# Design review: a minibinder against an Alcanivoracaceae DUF427 protein

The binder covers an exposed β-strand of a DUF427 domain-containing protein from Alcanivoracaceae, along with a neighboring leucine-rich patch and the spot where the target's chain ends meet.

Target sequence: MKAIWRGQVIAQSNQTIVLGGHHYFPRATVDERFLVKTSLSGQHRLAGPLYYFDLHSPDGGTLANGAWHAPEAPGELAILADHIAFEASVQVTS

Starting binder: GRDRFRYIFTEAEFERFERALGREVSYEETAIYRANGDRLFLVTFLTDDPDALDRRIEAVLAQ

Co-folded model of the target and the binder:
């Protein structure tokens, strides 16, 4: 799977995990240059607290809250703790 | 190669997936575990068209 944003591959993995219709990419496969920490948090019914990143492109484009992770995912969902998911406007394809 | 990805289904989602697509798709493994009192099904898929499979699953779960 590839995550494509503004014509750029920002993550690529054949080890993604789908939860709630979103592909979660191992964080090591994500291009961290695109990620900017935010103070926004949310809640997922199964995965617990979500913490958001803005996406920033080298070309100057931005997408507020374009990515998130669930570092406190409970129980067996802890497999997601080192994964990142992307907002729906980020294209995910093979 | 074929893409390998895993789906985490709720129990209700897994029942709907199995009813609609279970005999039409190949998967290697189903693990059952619990989170917050919910039963979850971790299904590993291997497919040569992961985009088509993902779309079919999402269409079933949206019904």
């Amino acid at each position: 799977m590839k995550a494509i944003w503004r014509g750029q591959v920002i993550a690529q993995s054949n080890q993604t995990i789908v939860l709630g219709g979103h592909h979660y990419f191992p964080r090591a496969t994500v291009d961290e240059r695109f990620l900017v920490k935010t103070s926004l948090s949310g809640q997922h019914r199964l995965a617990g607290p979500l913490y958001y990143f803005d996406l920033h492109s080298p070309d100057g484009g931005t997408l507020a809250n374009g990515a998130w992770h669930a570092p406190e995912a409970p129980g067996e969902l802890a497999i997601l703790a080192d994964h990142i998911a992307f907002e729906a406007s980020v294209q995910v394809t093979s | 190669g074929r893409d390998r990805f895993r789906y985490i289904f709720t129990e209700a989602e897994f029942e709907r997936f199995e009813r609609a697509l279970g005999r039409e798709v190949s998967y290697e493994e189903t693990a059952i575990y619990r989170a917050n009192g919910d039963r979850l099904f971790l299904v590993t898929f291997l497919t040569d068209d992961p985009d088509a499979l993902d779309r079919r699953i999402e269409a079933v779960l949206a019904q």

At the start, the binder's first strand pairs with the backbone of target T16 and V18. Binder I8 and L40 rest against the leucine-rich patch, and the second helix reaches target M1, H23, T93 and S94. All structures here are modeled, and every statement about binding is a prediction drawn from them, not a measurement.

## Variant 1: D51E

D51E, in the binder's second helix, ranks lower than the starting design. Aspartate hydrogen-bonds to target T93 and S94, including the S94 backbone, whereas glutamate holds only T93. The longer side chain seems to fit the target's C-terminus less well in this setting.

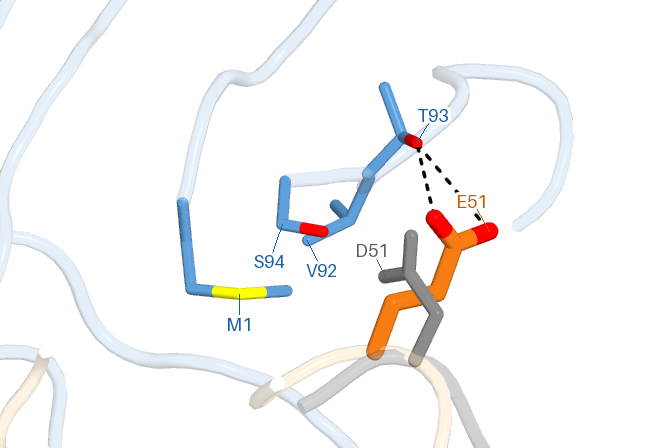
D51E near target M1, T93 and S94, with the old side chain gray, the new one orange and target residues blue. In every panel, a dashed line is a polar contact in that particular model; the discussion ignores those that don't recur across predictions.

## Variant 2: I8Q

I8Q, in the first strand, is predicted to bind far worse. Isoleucine nestles among target I17, L19 and L77 while its backbone pairs with V18. With glutamine, the binder cannot be placed reliably, probably because a polar amide is costly to bury there.

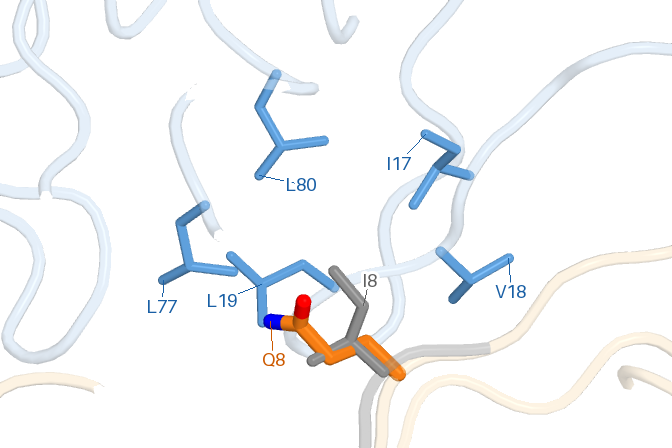
I8Q overlaid on the earlier design's pose, among target I17, L19, L77 and L80.

## Variant 3: R34Q

R34Q, in the second strand, ranks far higher and becomes the best design so far. Arginine only grazes target E76, and glutamine only grazes L46, so the benefit looks indirect. Binder I32 replaces Y33 against target E76, and binder L42 meets I79. Binder A35 leaves target L77, and D38 loses its salt bridge to target R45.

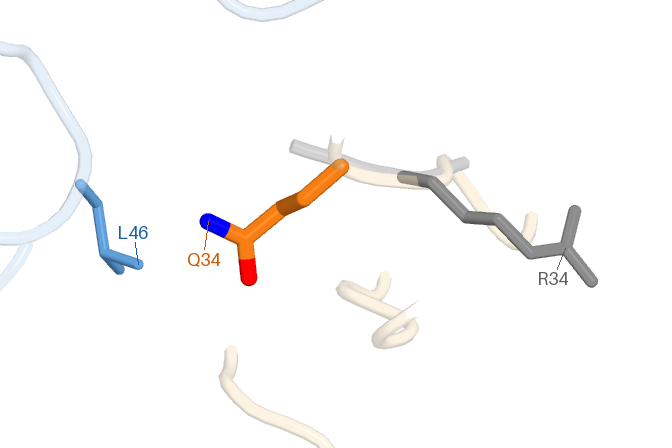
R34Q beside target L46.

## Variant 4: L42M

With L42M, in the third strand, predicted binding is much weaker. Both side chains touch target I79, but binder I8 loses target L80 and binder I32 loses E76. Gains elsewhere, including a restored salt bridge to target R45, do not compensate. Branched leucine may seat the sheet better than flexible methionine.

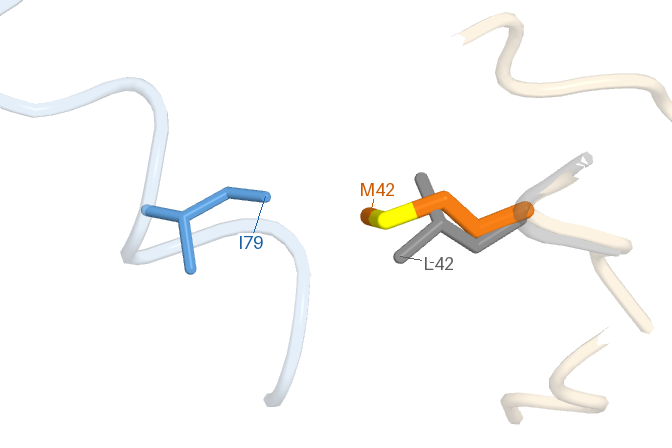
L42M beside target I79.

## Variant 5: R4H, Y7R and I32V

Together, R4H and Y7R in the first strand and I32V in the second are predicted to be severely damaging. Beforehand, R4 skims target N14, Y7 lies against V18 and I32 against E76. Afterward, no dependable binding arrangement emerges, and this variant alone cannot show which edit is responsible.

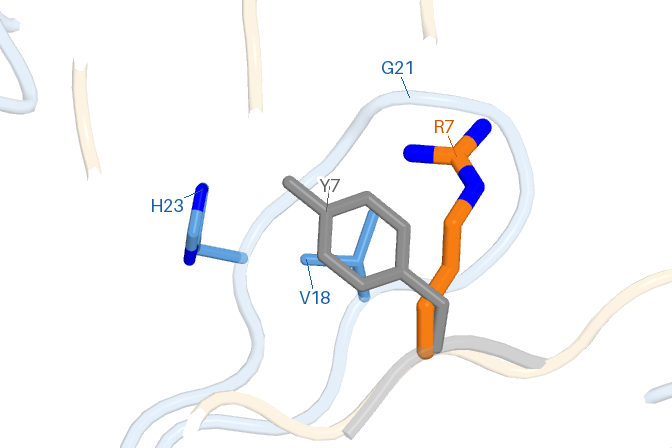
Y7R with target V18, G21 and H23.

## Variant 6: R6D

R6D, in the first strand, ranks far lower. Aspartate keeps the contact with target I17 and the backbone pairing with V18, and adds pairing with T16. However, binder I8, I32 and L42 lose target L80, E76 and I79, respectively. A short, charged residue poorly suited to strands may unsettle the sheet.

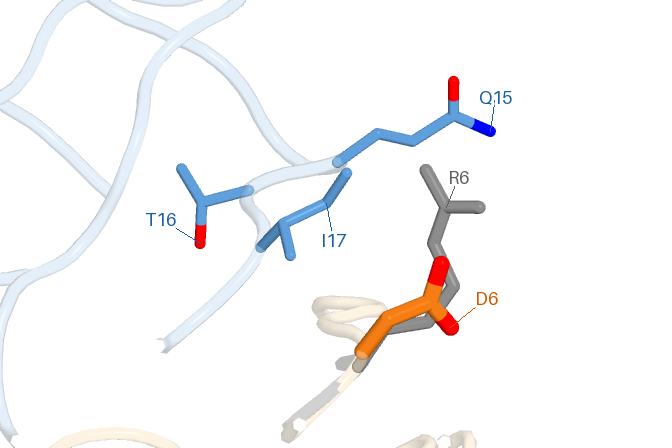
R6D alongside target Q15, T16 and I17.

## Variant 7: I8L, I32M and L40M

Combining I8L, I32M and L40M across the binder's strands makes predicted binding much weaker. L8 retains target I17, L19 and L77 but misses L80, M32 loosens against E76, and M40 keeps L46 and L77. All remain hydrophobic, which suggests that shape matters too, though the individual effects cannot be separated.

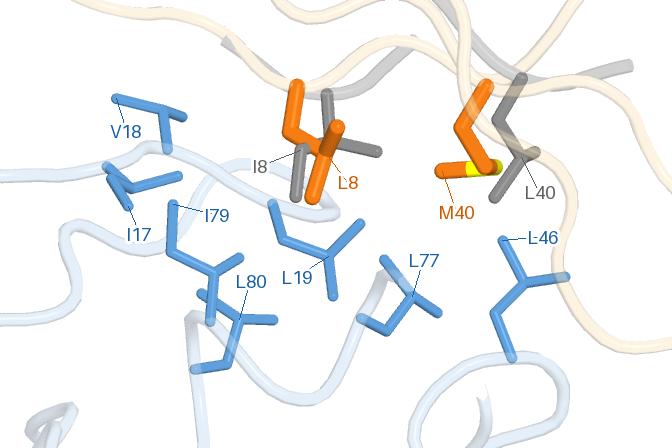
I8L and L40M among target I17, L19, L46, L77 and L80.

## Variant 8: Y7R

Y7R alone is predicted to bind far worse, so it could suffice to explain variant 5. Arginine still touches target V18, and binder F5 now does too, so no lost contact accounts for the drop. An aromatic ring may cover the valine better or help stabilize the first strand.

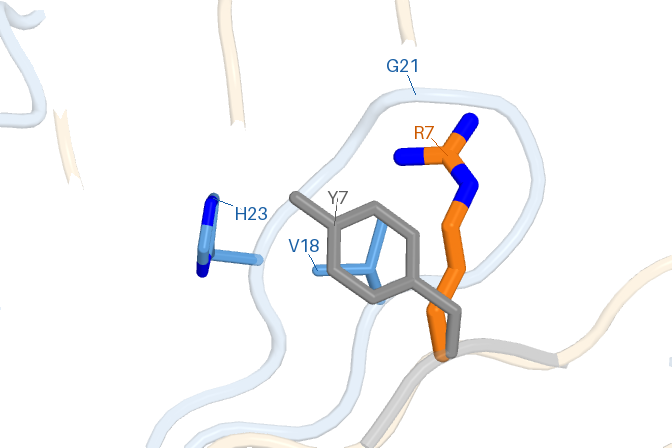
Y7R near target V18, G21 and H23.

## Variant 9: I8E

I8E ranks far lower than the best design so far. Isoleucine sits among target I17, L19, L77 and L80, while glutamate leaves the binder without a credible docked position. As with glutamine, the likely cause is a polar group in an oily pocket, this time carrying a charge.

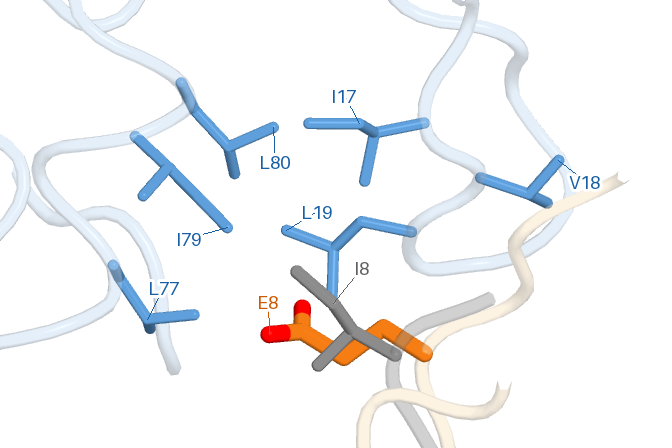
I8E superimposed on the earlier design's pose, with target I17, L19, L77 and L80.

## Variant 10: Q34G

Q34G, at the end of the second strand, is predicted to be advantageous and is carried forward. Glutamine's faint contact with target L46 gives way to equally faint ones with P74 and G75, and binder A35 settles against P74. Glycine's flexibility may let the adjoining loop approach the target.

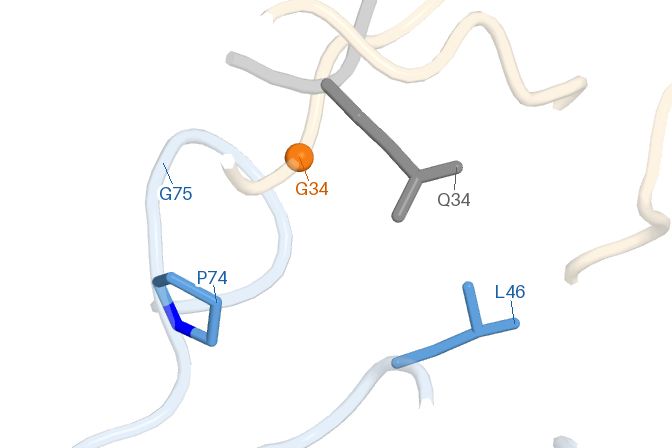
Q34G near target L46, P74 and G75.

## Variant 11: D3H, R4T and F5I

With D3H, R4T and F5I in the first strand, predicted binding is much stronger, and all three edits are kept. H3 preserves aspartate's packing and hydrogen bond with target N14, and also lies against M1 and bonds to its backbone. Where R4 hardly engages, T4 pairs with the backbone of target N14 and T16. I5 trades phenylalanine's packing against target M1 for glancing contacts.

Threonine and isoleucine are β-branched and favor strands, so extended pairing is a plausible explanation, but no single edit can be credited.

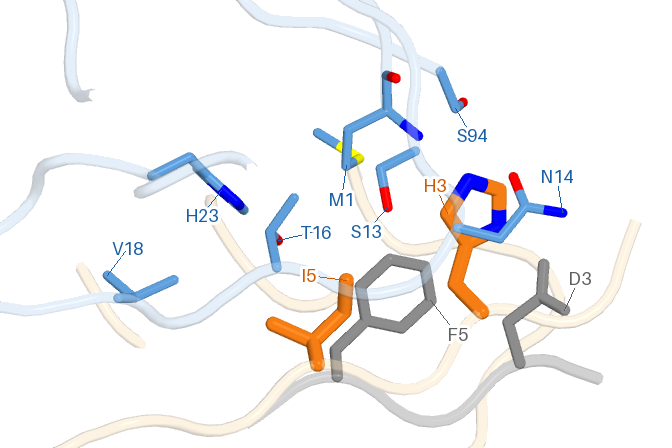
D3H and F5I with target M1, N14, T16, V18 and H23.

## Variant 12: Y7F, A31Y and D38P

Y7F, A31Y and D38P, in the first, second and third strands, together rank lower. Position 7 keeps target V18, position 31 stays marginal to E76, and P38 sits closer against L46 than aspartate does. These contacts leave the decline unexplained, although proline, lacking a backbone NH, may disturb its strand.

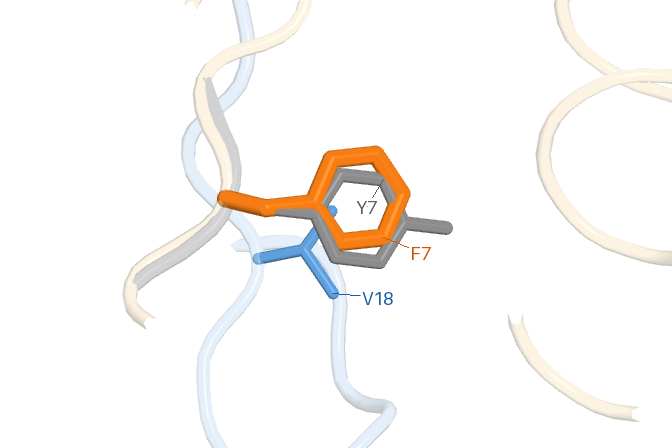
Y7F beside target V18.

## Variant 13: D51E

D51E, now made on the best design so far, is predicted to be tolerated, with no clear gain, and is not adopted. Unlike in variant 1, glutamate preserves aspartate's hydrogen bonds to both target T93 and S94. The comparison suggests that holding S94 matters more than which acid does it.

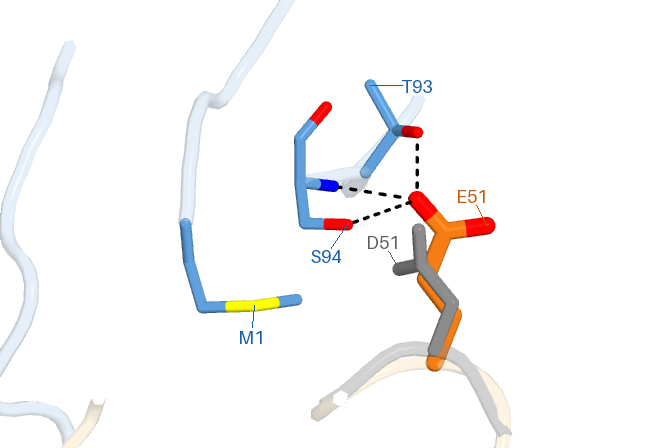
D51E with target M1, T93 and S94.

## Variant 14: H3S, R6L and A35R

The first-strand edits H3S and R6L, with the loop edit A35R, yield a design predicted to bind worse. Serine gives up histidine's hydrogen bonds and close packing with target M1 and N14. L6 keeps the strand pairing and adds target Q15, while R35 still meets P74. The loss at position 3 is a likely cause, but it is not tested alone.

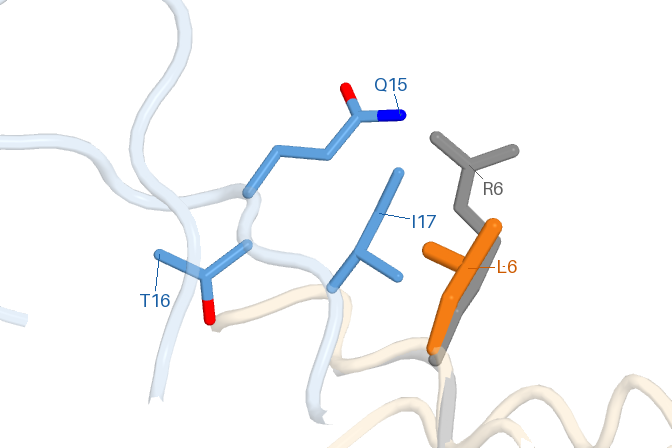
R6L alongside target Q15, T16 and I17.

## Variant 15: R2S

R2S, in the binder's N-terminal loop, leaves predicted binding essentially unchanged and is not kept. Either residue only brushes target N14, so the charge here appears to contribute little.

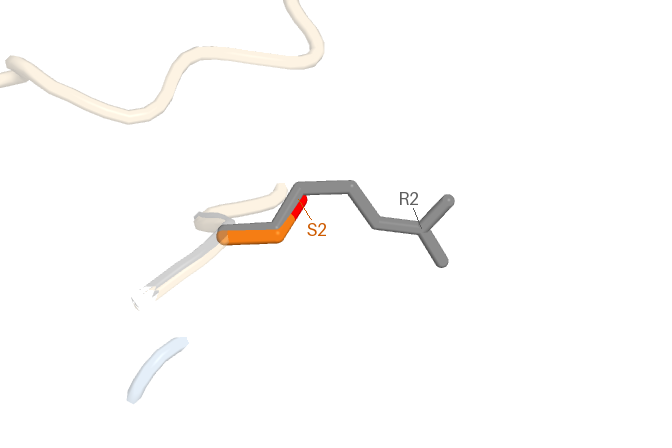
R2S, with no target residue near enough to draw.

## Variant 16: R6I

R6I ranks about level with the best design so far, which keeps arginine. Both residues touch target I17 and pair with T16 and V18. Binder D38 regains its salt bridge to target R45, while binder Y33 loses its hydrogen bonds to E76. Set beside R6D, this suggests that position 6 needs a strand-compatible residue more than a positive charge.

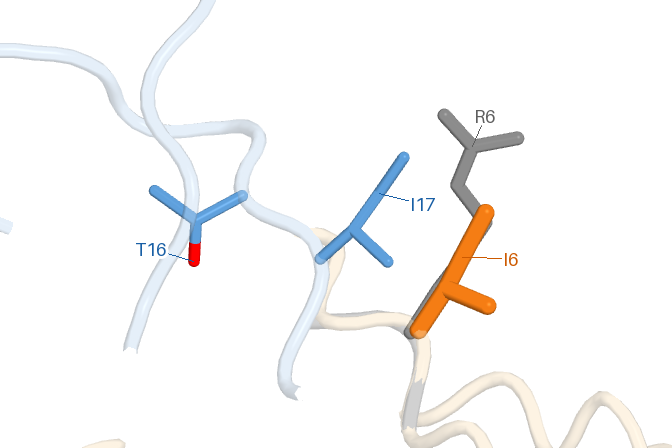
R6I next to target T16 and I17.

## Variant 17: Y7F, L42N and P50I

Y7F and L42N in the sheet, with P50I in the second helix, are predicted to be strongly damaging. F7 keeps target V18, but N42 lets go of I79, and I50 retains M1 without S94. Binder H3 also loses its hydrogen bonds to target M1 and N14. Polar asparagine seems a poor partner for I79, though the other edits may share the cost.

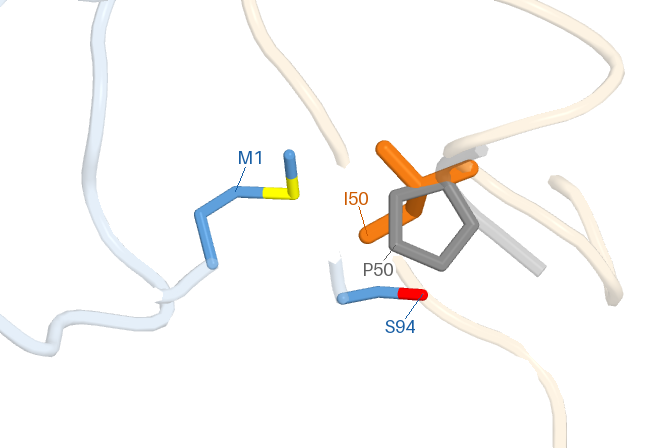
P50I near target M1 and S94.

## Variant 18: D54N

D54N, in the second helix, is predicted to be neutral and is not adopted. Aspartate's hydrogen bond to target H23 fades to slight contact with M1 and H23, while binder I5 closes against M1. The bond appears dispensable, or the new packing offsets its loss.

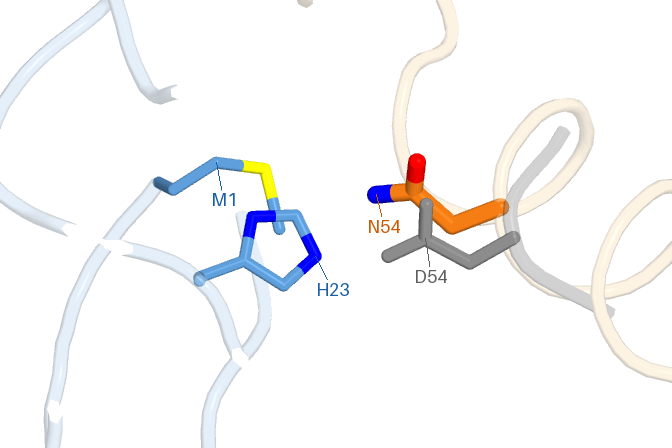
D54N near target M1 and H23.

## The final design: D3H, R4T, F5I and R34G

The best design overall is variant 11, which ranks far higher than the start.

Final binder: GRHTIRYIFTEAEFERFERALGREVSYEETAIYGANGDRLFLVTFLTDDPDALDRRIEAVLAQ

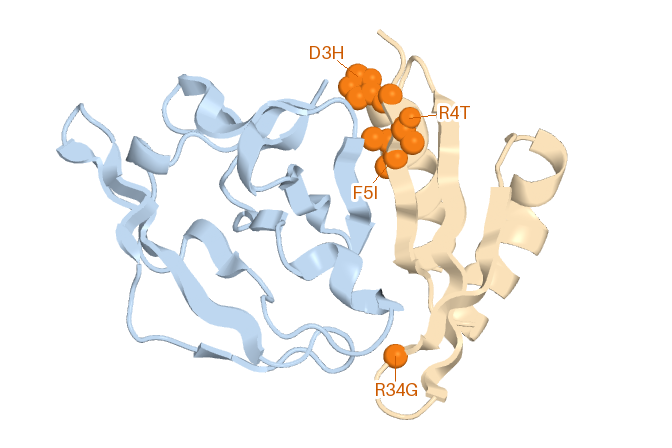
The final complex, with the target pale blue, the binder pale orange and side chains that differ from the start as orange spheres.

The predictions favor a binder whose first strand pairs with target N14, T16 and V18 through positions 4, 6 and 8. H3, T4 and I5 are favored as a group, with histidine reaching target M1. Position 6 accepts arginine or isoleucine, and position 7 prefers tyrosine to arginine over target V18.

They also favor branched hydrophobic side chains at the center: binder I8 among target I17, L19, L77 and L80, binder L40 against L46 and L77, and binder L42 against I79. Nearby, binder I32 and Y33 engage target E76, and glycine ranks highest of the residues tried at position 34. At the target's chain ends, the modeled interface uses binder P50 for packing and an acid at position 51 that bonds to both T93 and S94.

The predictions argue against polar residues at binder position 8, aspartate at 6, arginine at 7 or 34, and methionine at 42. Serine at 3, proline at 38 and asparagine at 42 are suspect, but appear only in combinations. Even swaps among hydrophobic residues deserve caution, since they can sharply weaken predicted binding.